How can a small helical protein hold on to a surface where greasy side chains lie among charged ones? It has to cover the former without stranding the latter away from water. The target here is a NifU-like iron-sulfur cluster biosynthesis protein from Desulfomonile tiedjei, and the binder has 76 residues.

Target sequence: MDRDKDVFDDLEGMVVEEAKQKYSATVIDHFLNPRNTGIPESFDCYTYMSGICGDTIGIYVGFDNGRIARTGFVTNGCGPTVACSSAITCMVEGATLEEAMSITGKQLIEYLGGLPIENTHCADLAVNTLRGALAKMT

Starting binder: SRKMLNEIRAAFYRVYGGRGANLFNLLMVYIDEKEWEYLLRKFKEKTGKEIVDATPEDLKIFLNLIKEFLEEKKAQ

Co-folded model of the target and the binder:
């Protein structure tokens, strides 16, 4: 390679093209443009959970007038874990506590347009972490 | 190891910010732990440094090693 200046963009493009063979457009969007990353300025509850593969997800939730108004997530996981965390925080925007508690891993996977079977545990971890954070409200 | 992966992610974040961390998370789908160990050995061979000590210029070297590795793997 004779141009170091573009190496990040080249590598990113190569890996994204490979990802398109395996993942839905929705999953790839949440890989590259994760929503609600980090810890929000204010929150009412949070927790961290680790999955069997060693991925850890933290989810933070803040309420205004009984509805979720702020979320954030932190993770050390791979792309599917990022996508699941990003997506679930989007799904719960504006939800009541009861509505957010009802979200299932299957619904998260459907929202994402599917996941390979080897990545479905990432959806379960995201849902369980959200539920764990919300449980602290009761 | 988890420590190794966390150190690599931190280097990506340090140099490229959130975009770097996102790329690393995606790369973990395609590069397993033994392959990361191999890439770190090549990095140390080339720079004399551990990844935690990588400068921005050193990280560009690491990215080239990753790119070359994936290109070679795909050609097989």
């Amino acid at each position: 390679m004779d141009r170091d200046k573009d190496v990040f963009d080249d590598l990113e493009g190569m890996v994204v093209e490979e990802a398109k063979q395996k993942y839905s457009a929705t999953v790839i969007d949440h890989f590259l443009n994760p929503r609600n990353t980090g810890i929000p300025e204010s929150f009412d509850c949070y927790t961290y959970m680790s999955g069997i593969c060693g991925d850890t997800i933290g989810i933070y939730v803040g309420f205004d007038n009984g509805r979720i108004a702020r979320t954030g997530f932190v993770t050390n996981g791979c792309g599917p874990t990022v996508a699941c965390s990003s997506a679930i925080t989007c799904m719960v925007e504006g939800a009541t506590l009861e509505e957010a508690m009802s979200i299932t891993g299957k619904q998260l996977i459907e929202y994402l347009g599917g996941l390979p079977i080897e990545n479905t545990h990432c959806a379960d971890l995201a849902v369980n972490t959200l539920r764990g954070a919300l449980a602290k409200m009761t | 190891s988890r420590k190794m992966l966390n150190e690599i992610r931190a280097a990506f974040y340090r140099v490229y910010g959130g975009r770097g961390a996102n790329l690393f998370n995606l790369l973990m789908v395609y590069i397993d732990e033994k392959e990361w160990e191999y890439l770190l050995r090549k990095f140390k061979e080339k720079t004399g440094k551990e990844i935690v000590d990588a400068t921005p210029e050193d990280l560009k070297i690491f990215l080239n090693l990753i790119k070359e590795f994936l290109e070679e793997k795909k050609a097989q």

All structures and outcomes here are computed rather than measured, so real binding may differ. Each variant is built on the running best and compared with it. Mutated positions always belong to the binder.

## Position 71

In helix 4, E71 only grazes the target's M14. What does E to K at position 71 do? Predicted binding is essentially unchanged, and the mutation is set aside. The lysine rests against M14, but that alone seems to add little.

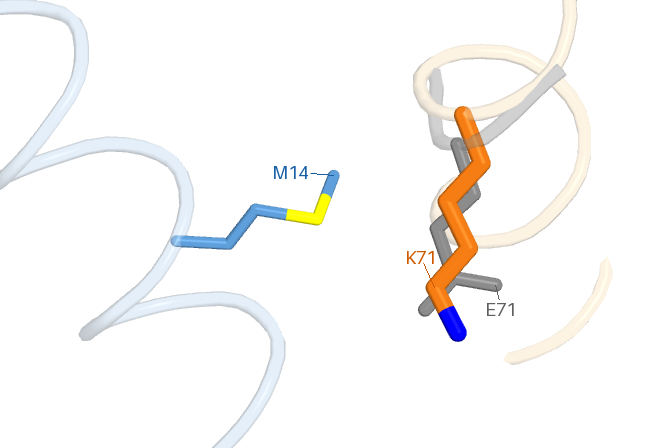
E to K at position 71 beside the target's M14, with the old side chain gray, the new one orange and target residues blue. These views use one predicted model apiece and draw its polar contacts as dashes; the text goes by what most predictions agree on, which may be fewer bonds.

## Positions 16, 27 and 71

The binder's Y16 lies against target F8, and L27 against target L11. What follows from Y to W at position 16, L to N at 27 and E to V at 71? Predicted binding is reduced. W16 still meets F8 and V71 skims M14, while N27 hardly reaches L11 and V15. Losing a hydrophobic contact there is a plausible cause.

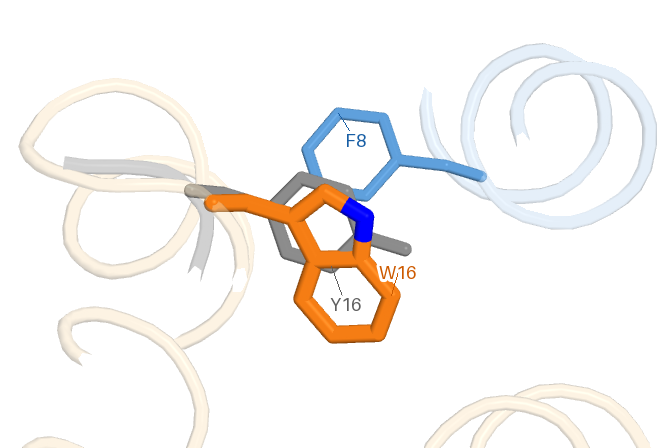
Y to W at position 16, near target F8.

## Positions 20 and 26

In helix 2, G20 just brushes target F8, and L26 sits against target V15 and F31. Is there room for G to L at position 20 with L to F at 26? Predicted binding is greatly reduced, and the binder cannot be placed reliably. Either larger side chain might crowd the interface.

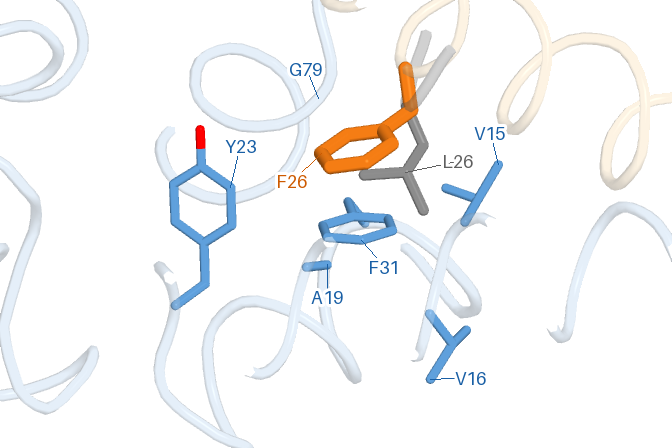
L to F at position 26, with target V15, A19, Y23 and F31.

## Position 29

V29, also in helix 2, touches target Y23 and P80. How does V to E at position 29 fare? Predicted binding is improved, making this the running best. The glutamate forms a salt bridge with target K22 and a hydrogen bond to Y23, which apparently outweigh lost contacts with target N76, C78 and G79.

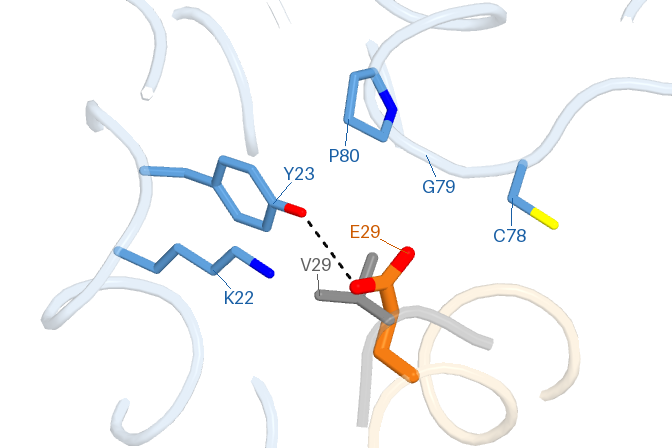
V to E at position 29, with target K22, Y23 and P80.

## Positions 16, 19 and 29

Y16 and R19 touch target F8, R19 pairs with target D9 and E12, and E29 holds K22 and Y23. What about Y to A at position 16, R to K at 19 and E to F at 29? The result is greatly reduced predicted binding. A16 and K19 still meet F8, but K19 pairs only with D9. F29 lies among target Y23, F31, G79 and P80, contacts that probably cannot replace the polar bonds.

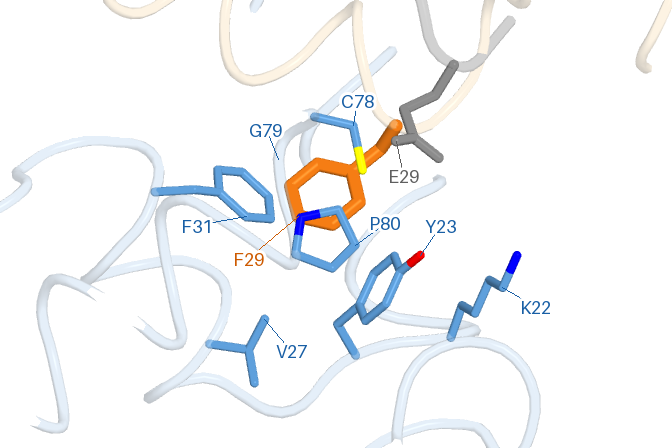
E to F at position 29, with target K22, Y23, F31 and P80.

## Positions 19, 29 and 30

Beside E29, Y30 covers target V15, E18 and A19 and hydrogen-bonds to the A19 backbone. With R19 and E29 paired as before, what comes of R to W at position 19, E to D at 29 and Y to N at 30? Predicted binding is sharply reduced. W19 keeps F8 but has no salt bridges, the shorter D29 keeps Y23 but misses K22, and N30 scarcely meets the target. Any of these losses could matter.

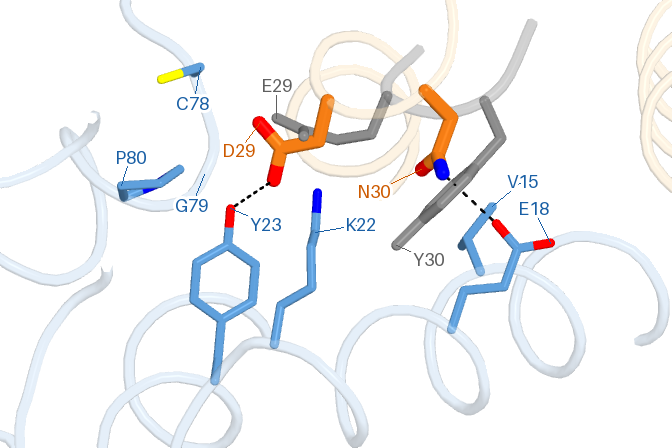
E to D at position 29 and Y to N at 30, with target V15, E18, K22 and Y23.

## Positions 25, 63 and 67

N25 touches target F31, L63 touches target V7, F8 and L11, and K67 pairs with target D10. Do N to S at position 25, L to Y at 63 and K to R at 67 help? Predicted binding is reduced. S25 bonds to the target's backbone at G77 and G79, Y63 keeps the leucine's partners, and R67 trades D10 for M14. The binder also lets go of target L32, suggesting a less favorable seating.

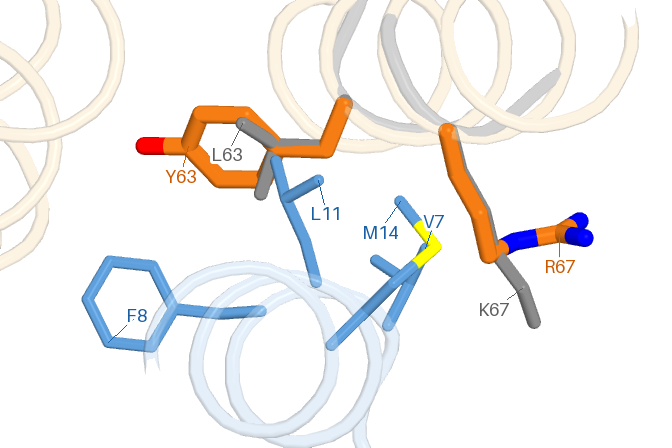
L to Y at position 63 and K to R at 67, with the old binder overlaid on the new pose near target V7, F8, L11 and M14.

## Positions 25, 63 and 71

N25 and L63 have those same contacts, and E71 now rests on target M14. What happens with N to D at position 25, L to A at 63 and E to K at 71? This variant improves predicted binding and becomes the running best. D25 and K71 keep their partners, A63 only grazes V7 and L11, and the binder's L26 gains target A19. A smaller residue at 63 may let the helices settle, though no single mutation can take the credit.

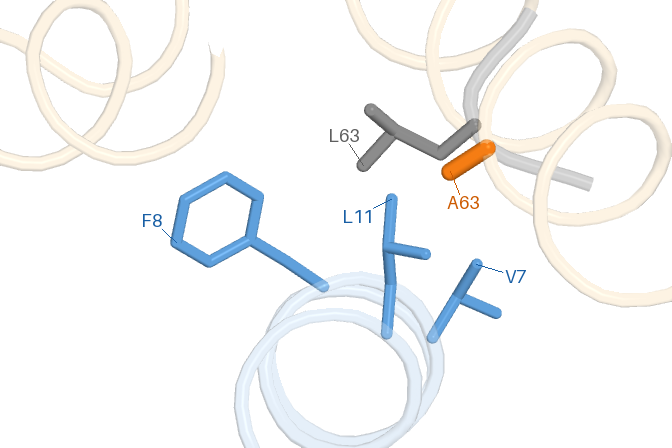
L to A at position 63, with target V7, F8 and L11.

## Positions 19, 26 and 67

R19 now bonds with target E12 and N33, L26 touches target V15, A19 and F31, and K67 spans target D10, L11 and M14. Can the site take R to K at position 19, L to Y at 26 and K to R at 67? Predicted binding is heavily reduced, with no dependable placement of the binder. Crowding by a ring at 26 is again possible, but unproven.

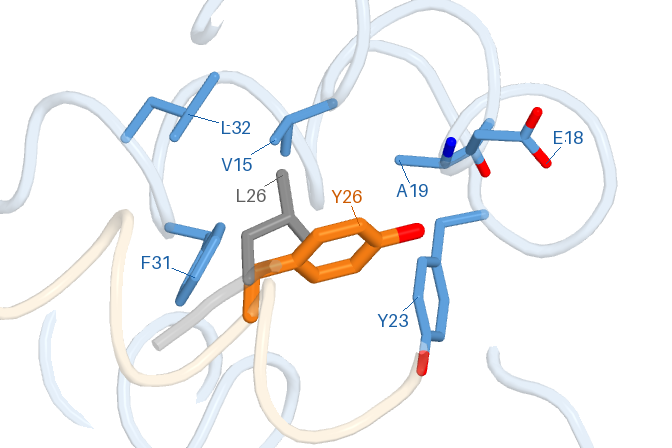
L to Y at position 26, with target V15, A19, F31 and L32.

## Positions 20 and 29

G20 skims target F8, while E29 bonds with target K22 and Y23. What is the effect of G to R at position 20 with E to A at 29? A large reduction in predicted binding follows. R20 meets F8 and pairs with target D6 and D9, but A29 has no lasting contact. New salt bridges apparently do not offset the lost glutamate or the bulk added at 20.

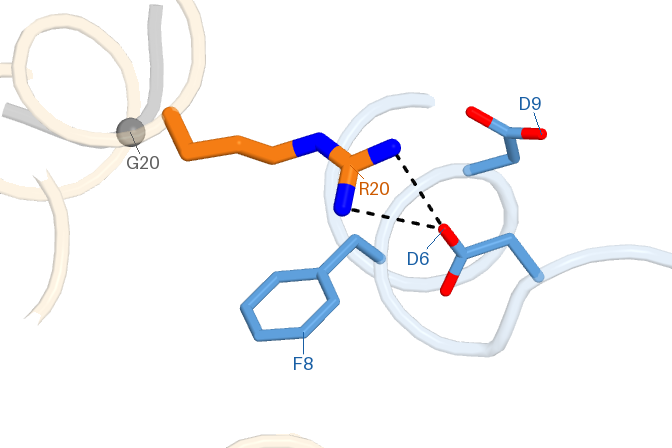
G to R at position 20, with target D6, F8 and D9.

## Position 32

D32 sits in a binder loop with no stable target contact. Does D to T at position 32 matter? Predicted binding is about the same, and the aspartate stays. The threonine is equally uninvolved.

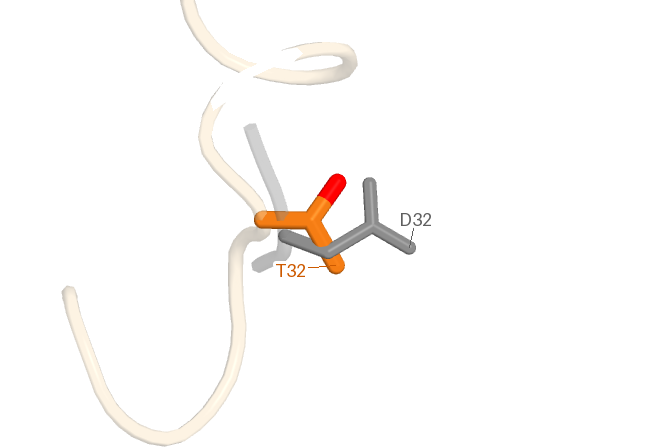
D to T at position 32, with no target residue close enough to draw.

## Positions 16 and 67

Y16 touches target F8, and K67 lies along target D10, L11 and M14, forming a salt bridge with D10. How do Y to I at position 16 and K to L at 67 compare? They leave predicted binding practically unchanged and are not kept. Both new residues touch the same partners, suggesting that neither the ring nor this salt bridge is indispensable.

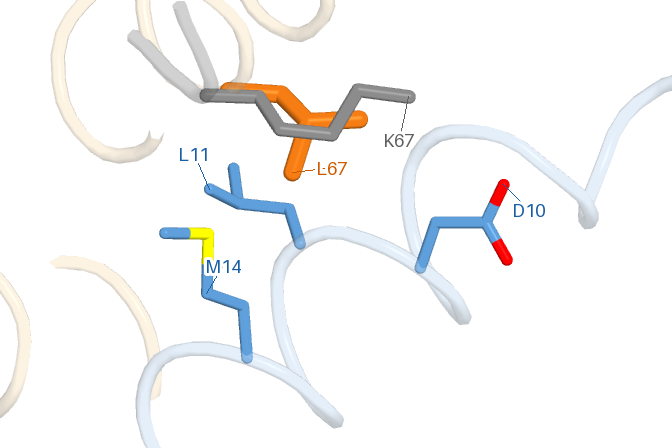
K to L at position 67, with target D10, L11 and M14.

## Position 11

In helix 1, A11 makes no persistent target contact. What does A to V at position 11 change? Predicted binding holds roughly level, so the alanine remains. The valine does not engage the target either.

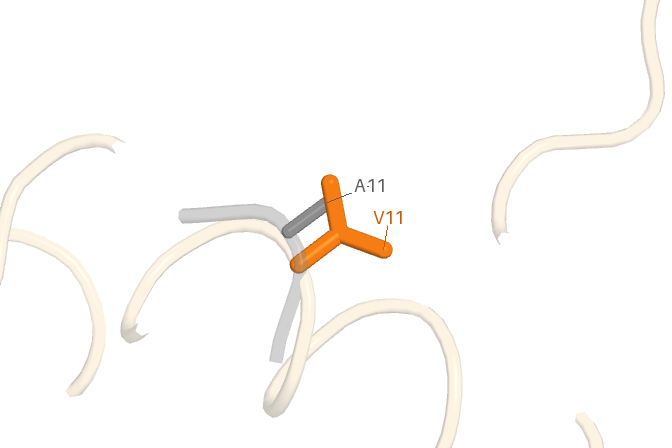
A to V at position 11, with no target residue in range.

## Positions 30, 60 and 63

Y30 covers target V15 and E18, K60 touches target R3 and V7 and pairs with D4, and A63 grazes V7 and L11. What results from Y to H at position 30, K to A at 60 and A to I at 63? Predicted binding is much reduced. I63 meets V7, F8 and L11, but H30 loses V15 and A60 loses the salt bridge. Those losses, or renewed bulk at 63, may be responsible.

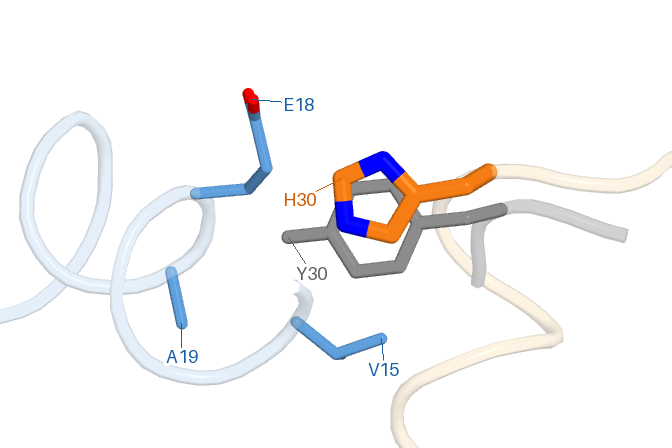
Y to H at position 30, with target V15, E18 and A19.

## Positions 12, 26 and 70

F12 touches target F8, L26 touches target V15, A19 and F31, and L70 brushes target L11 and M14. What of F to A at position 12, L to F at 26 and L to I at 70? Here predicted binding is greatly reduced. A12 loses contact, I70 meets M14, and F26 adds Y23, while E29 parts from target K22 and Y30 from V15. The ring may be displacing its neighbors.

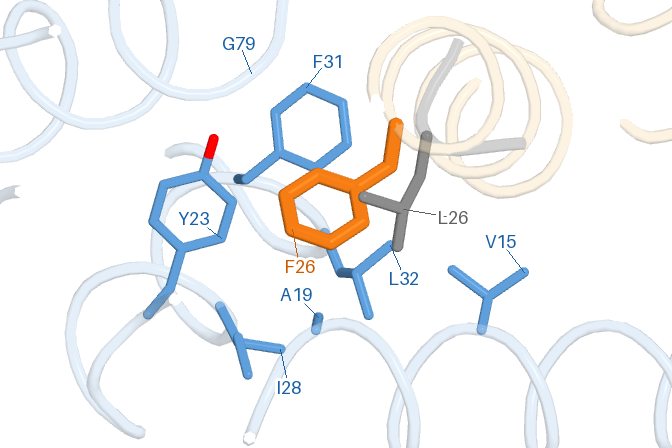
L to F at position 26, with target V15, A19, Y23 and F31.

## Positions 16, 23 and 25

Y16 meets target F8, L23 covers target F8, L11 and E12, and D25 meets target F31. How does the binder respond to Y to K at position 16, L to N at 23 and D to A at 25? Its predicted binding is steeply reduced. K16 pairs with target D6 and D9, and A25 shifts to C78 and G79. N23 retains only E12, so losing hydrophobic cover is a likely cost.

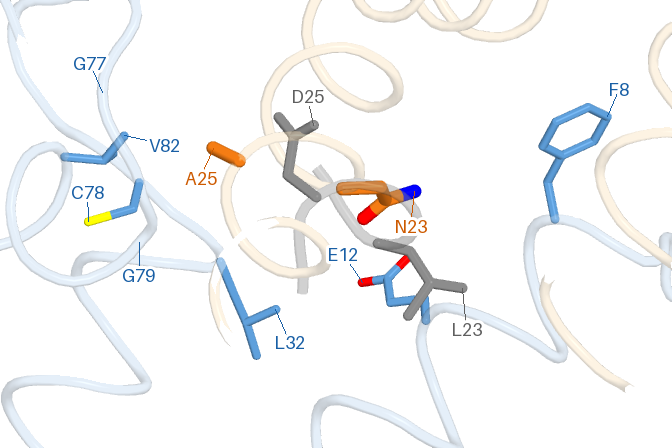
L to N at position 23 and D to A at 25, with target F8, E12, C78 and G79.

## Positions 36 and 69

Neither W36 in helix 3 nor F69 in helix 4 stays in touch with the target. Will W to F at position 36 and F to V at 69 make a difference? Predicted binding is improved, and both pass into the running best. Neither new residue engages the target, so the contacts do not explain the gain. The binder's own packing may have changed.

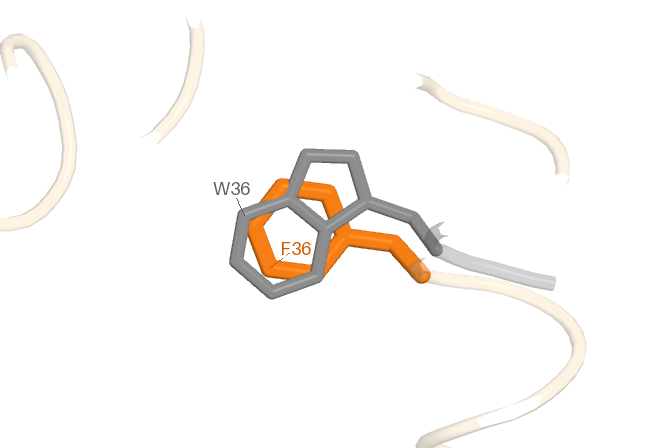
W to F at position 36, with no target residue near enough to show.

## Position 30

Y30 rests on target V15, E18 and A19. What does removing its hydroxyl, by Y to F at position 30, do? Predicted binding is virtually unchanged, and the tyrosine stays. F30 keeps the same partners, suggesting that the ring does the work.

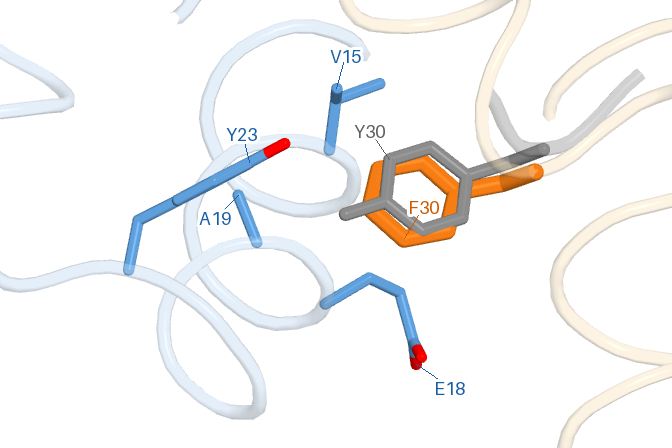
Y to F at position 30, with target V15, E18, A19 and Y23.

## Positions 29 and 60

E29 now touches and hydrogen-bonds to target Y23, and K60 lies against target D4. What happens with E to F at position 29 and K to Y at 60? Predicted binding is greatly reduced, and the binder's position becomes uncertain. Rings probably suit at least one of these polar surroundings poorly.

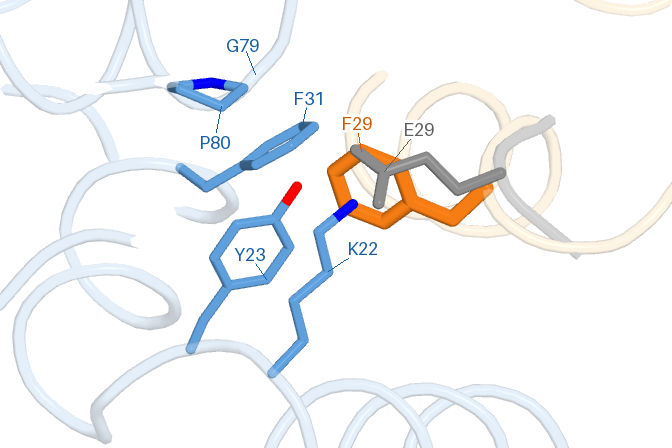
E to F at position 29, with the variant overlaid on the earlier pose near target K22, Y23, F31 and P80.

## What this target wants

The overall best carries D25, E29, F36, A63, V69 and K71. Its predicted binding is greatly improved over the start, and its interface is modelled with confidence.

Final binder: SRKMLNEIRAAFYRVYGGRGANLFDLLMEYIDEKEFEYLLRKFKEKTGKEIVDATPEDLKIFANLIKEVLKEKKAQ

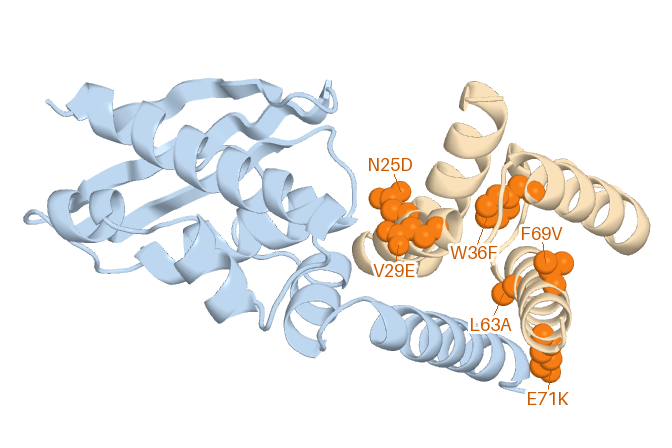
The final complex, with the target pale blue, the binder pale orange and side chains that differ from the start as orange spheres.

The predictions favor hydrophobic cover for the target's F8, L11, M14, V15, A19 and F31. Binder L23, L26 and L27 supply its center, flanked by F12, Y16, I66, L70 and a tyrosine or phenylalanine at 30.

Around the rim, they favor glutamate at 29 bonding to target Y23, although its salt bridge to K22 is absent from the final model. R19 pairs with target E12, N22 bonds to the backbone of target L32, and K60 lies against target D4. Position 67 accepts lysine or leucine, and a small residue appears to suit 63.

The predictions discourage rings at 26 or 29, bulk at 20, asparagine at 23 or 27, and smaller polar residues at 30. These warnings all come from combined mutations, so the blame for any one remains an inference.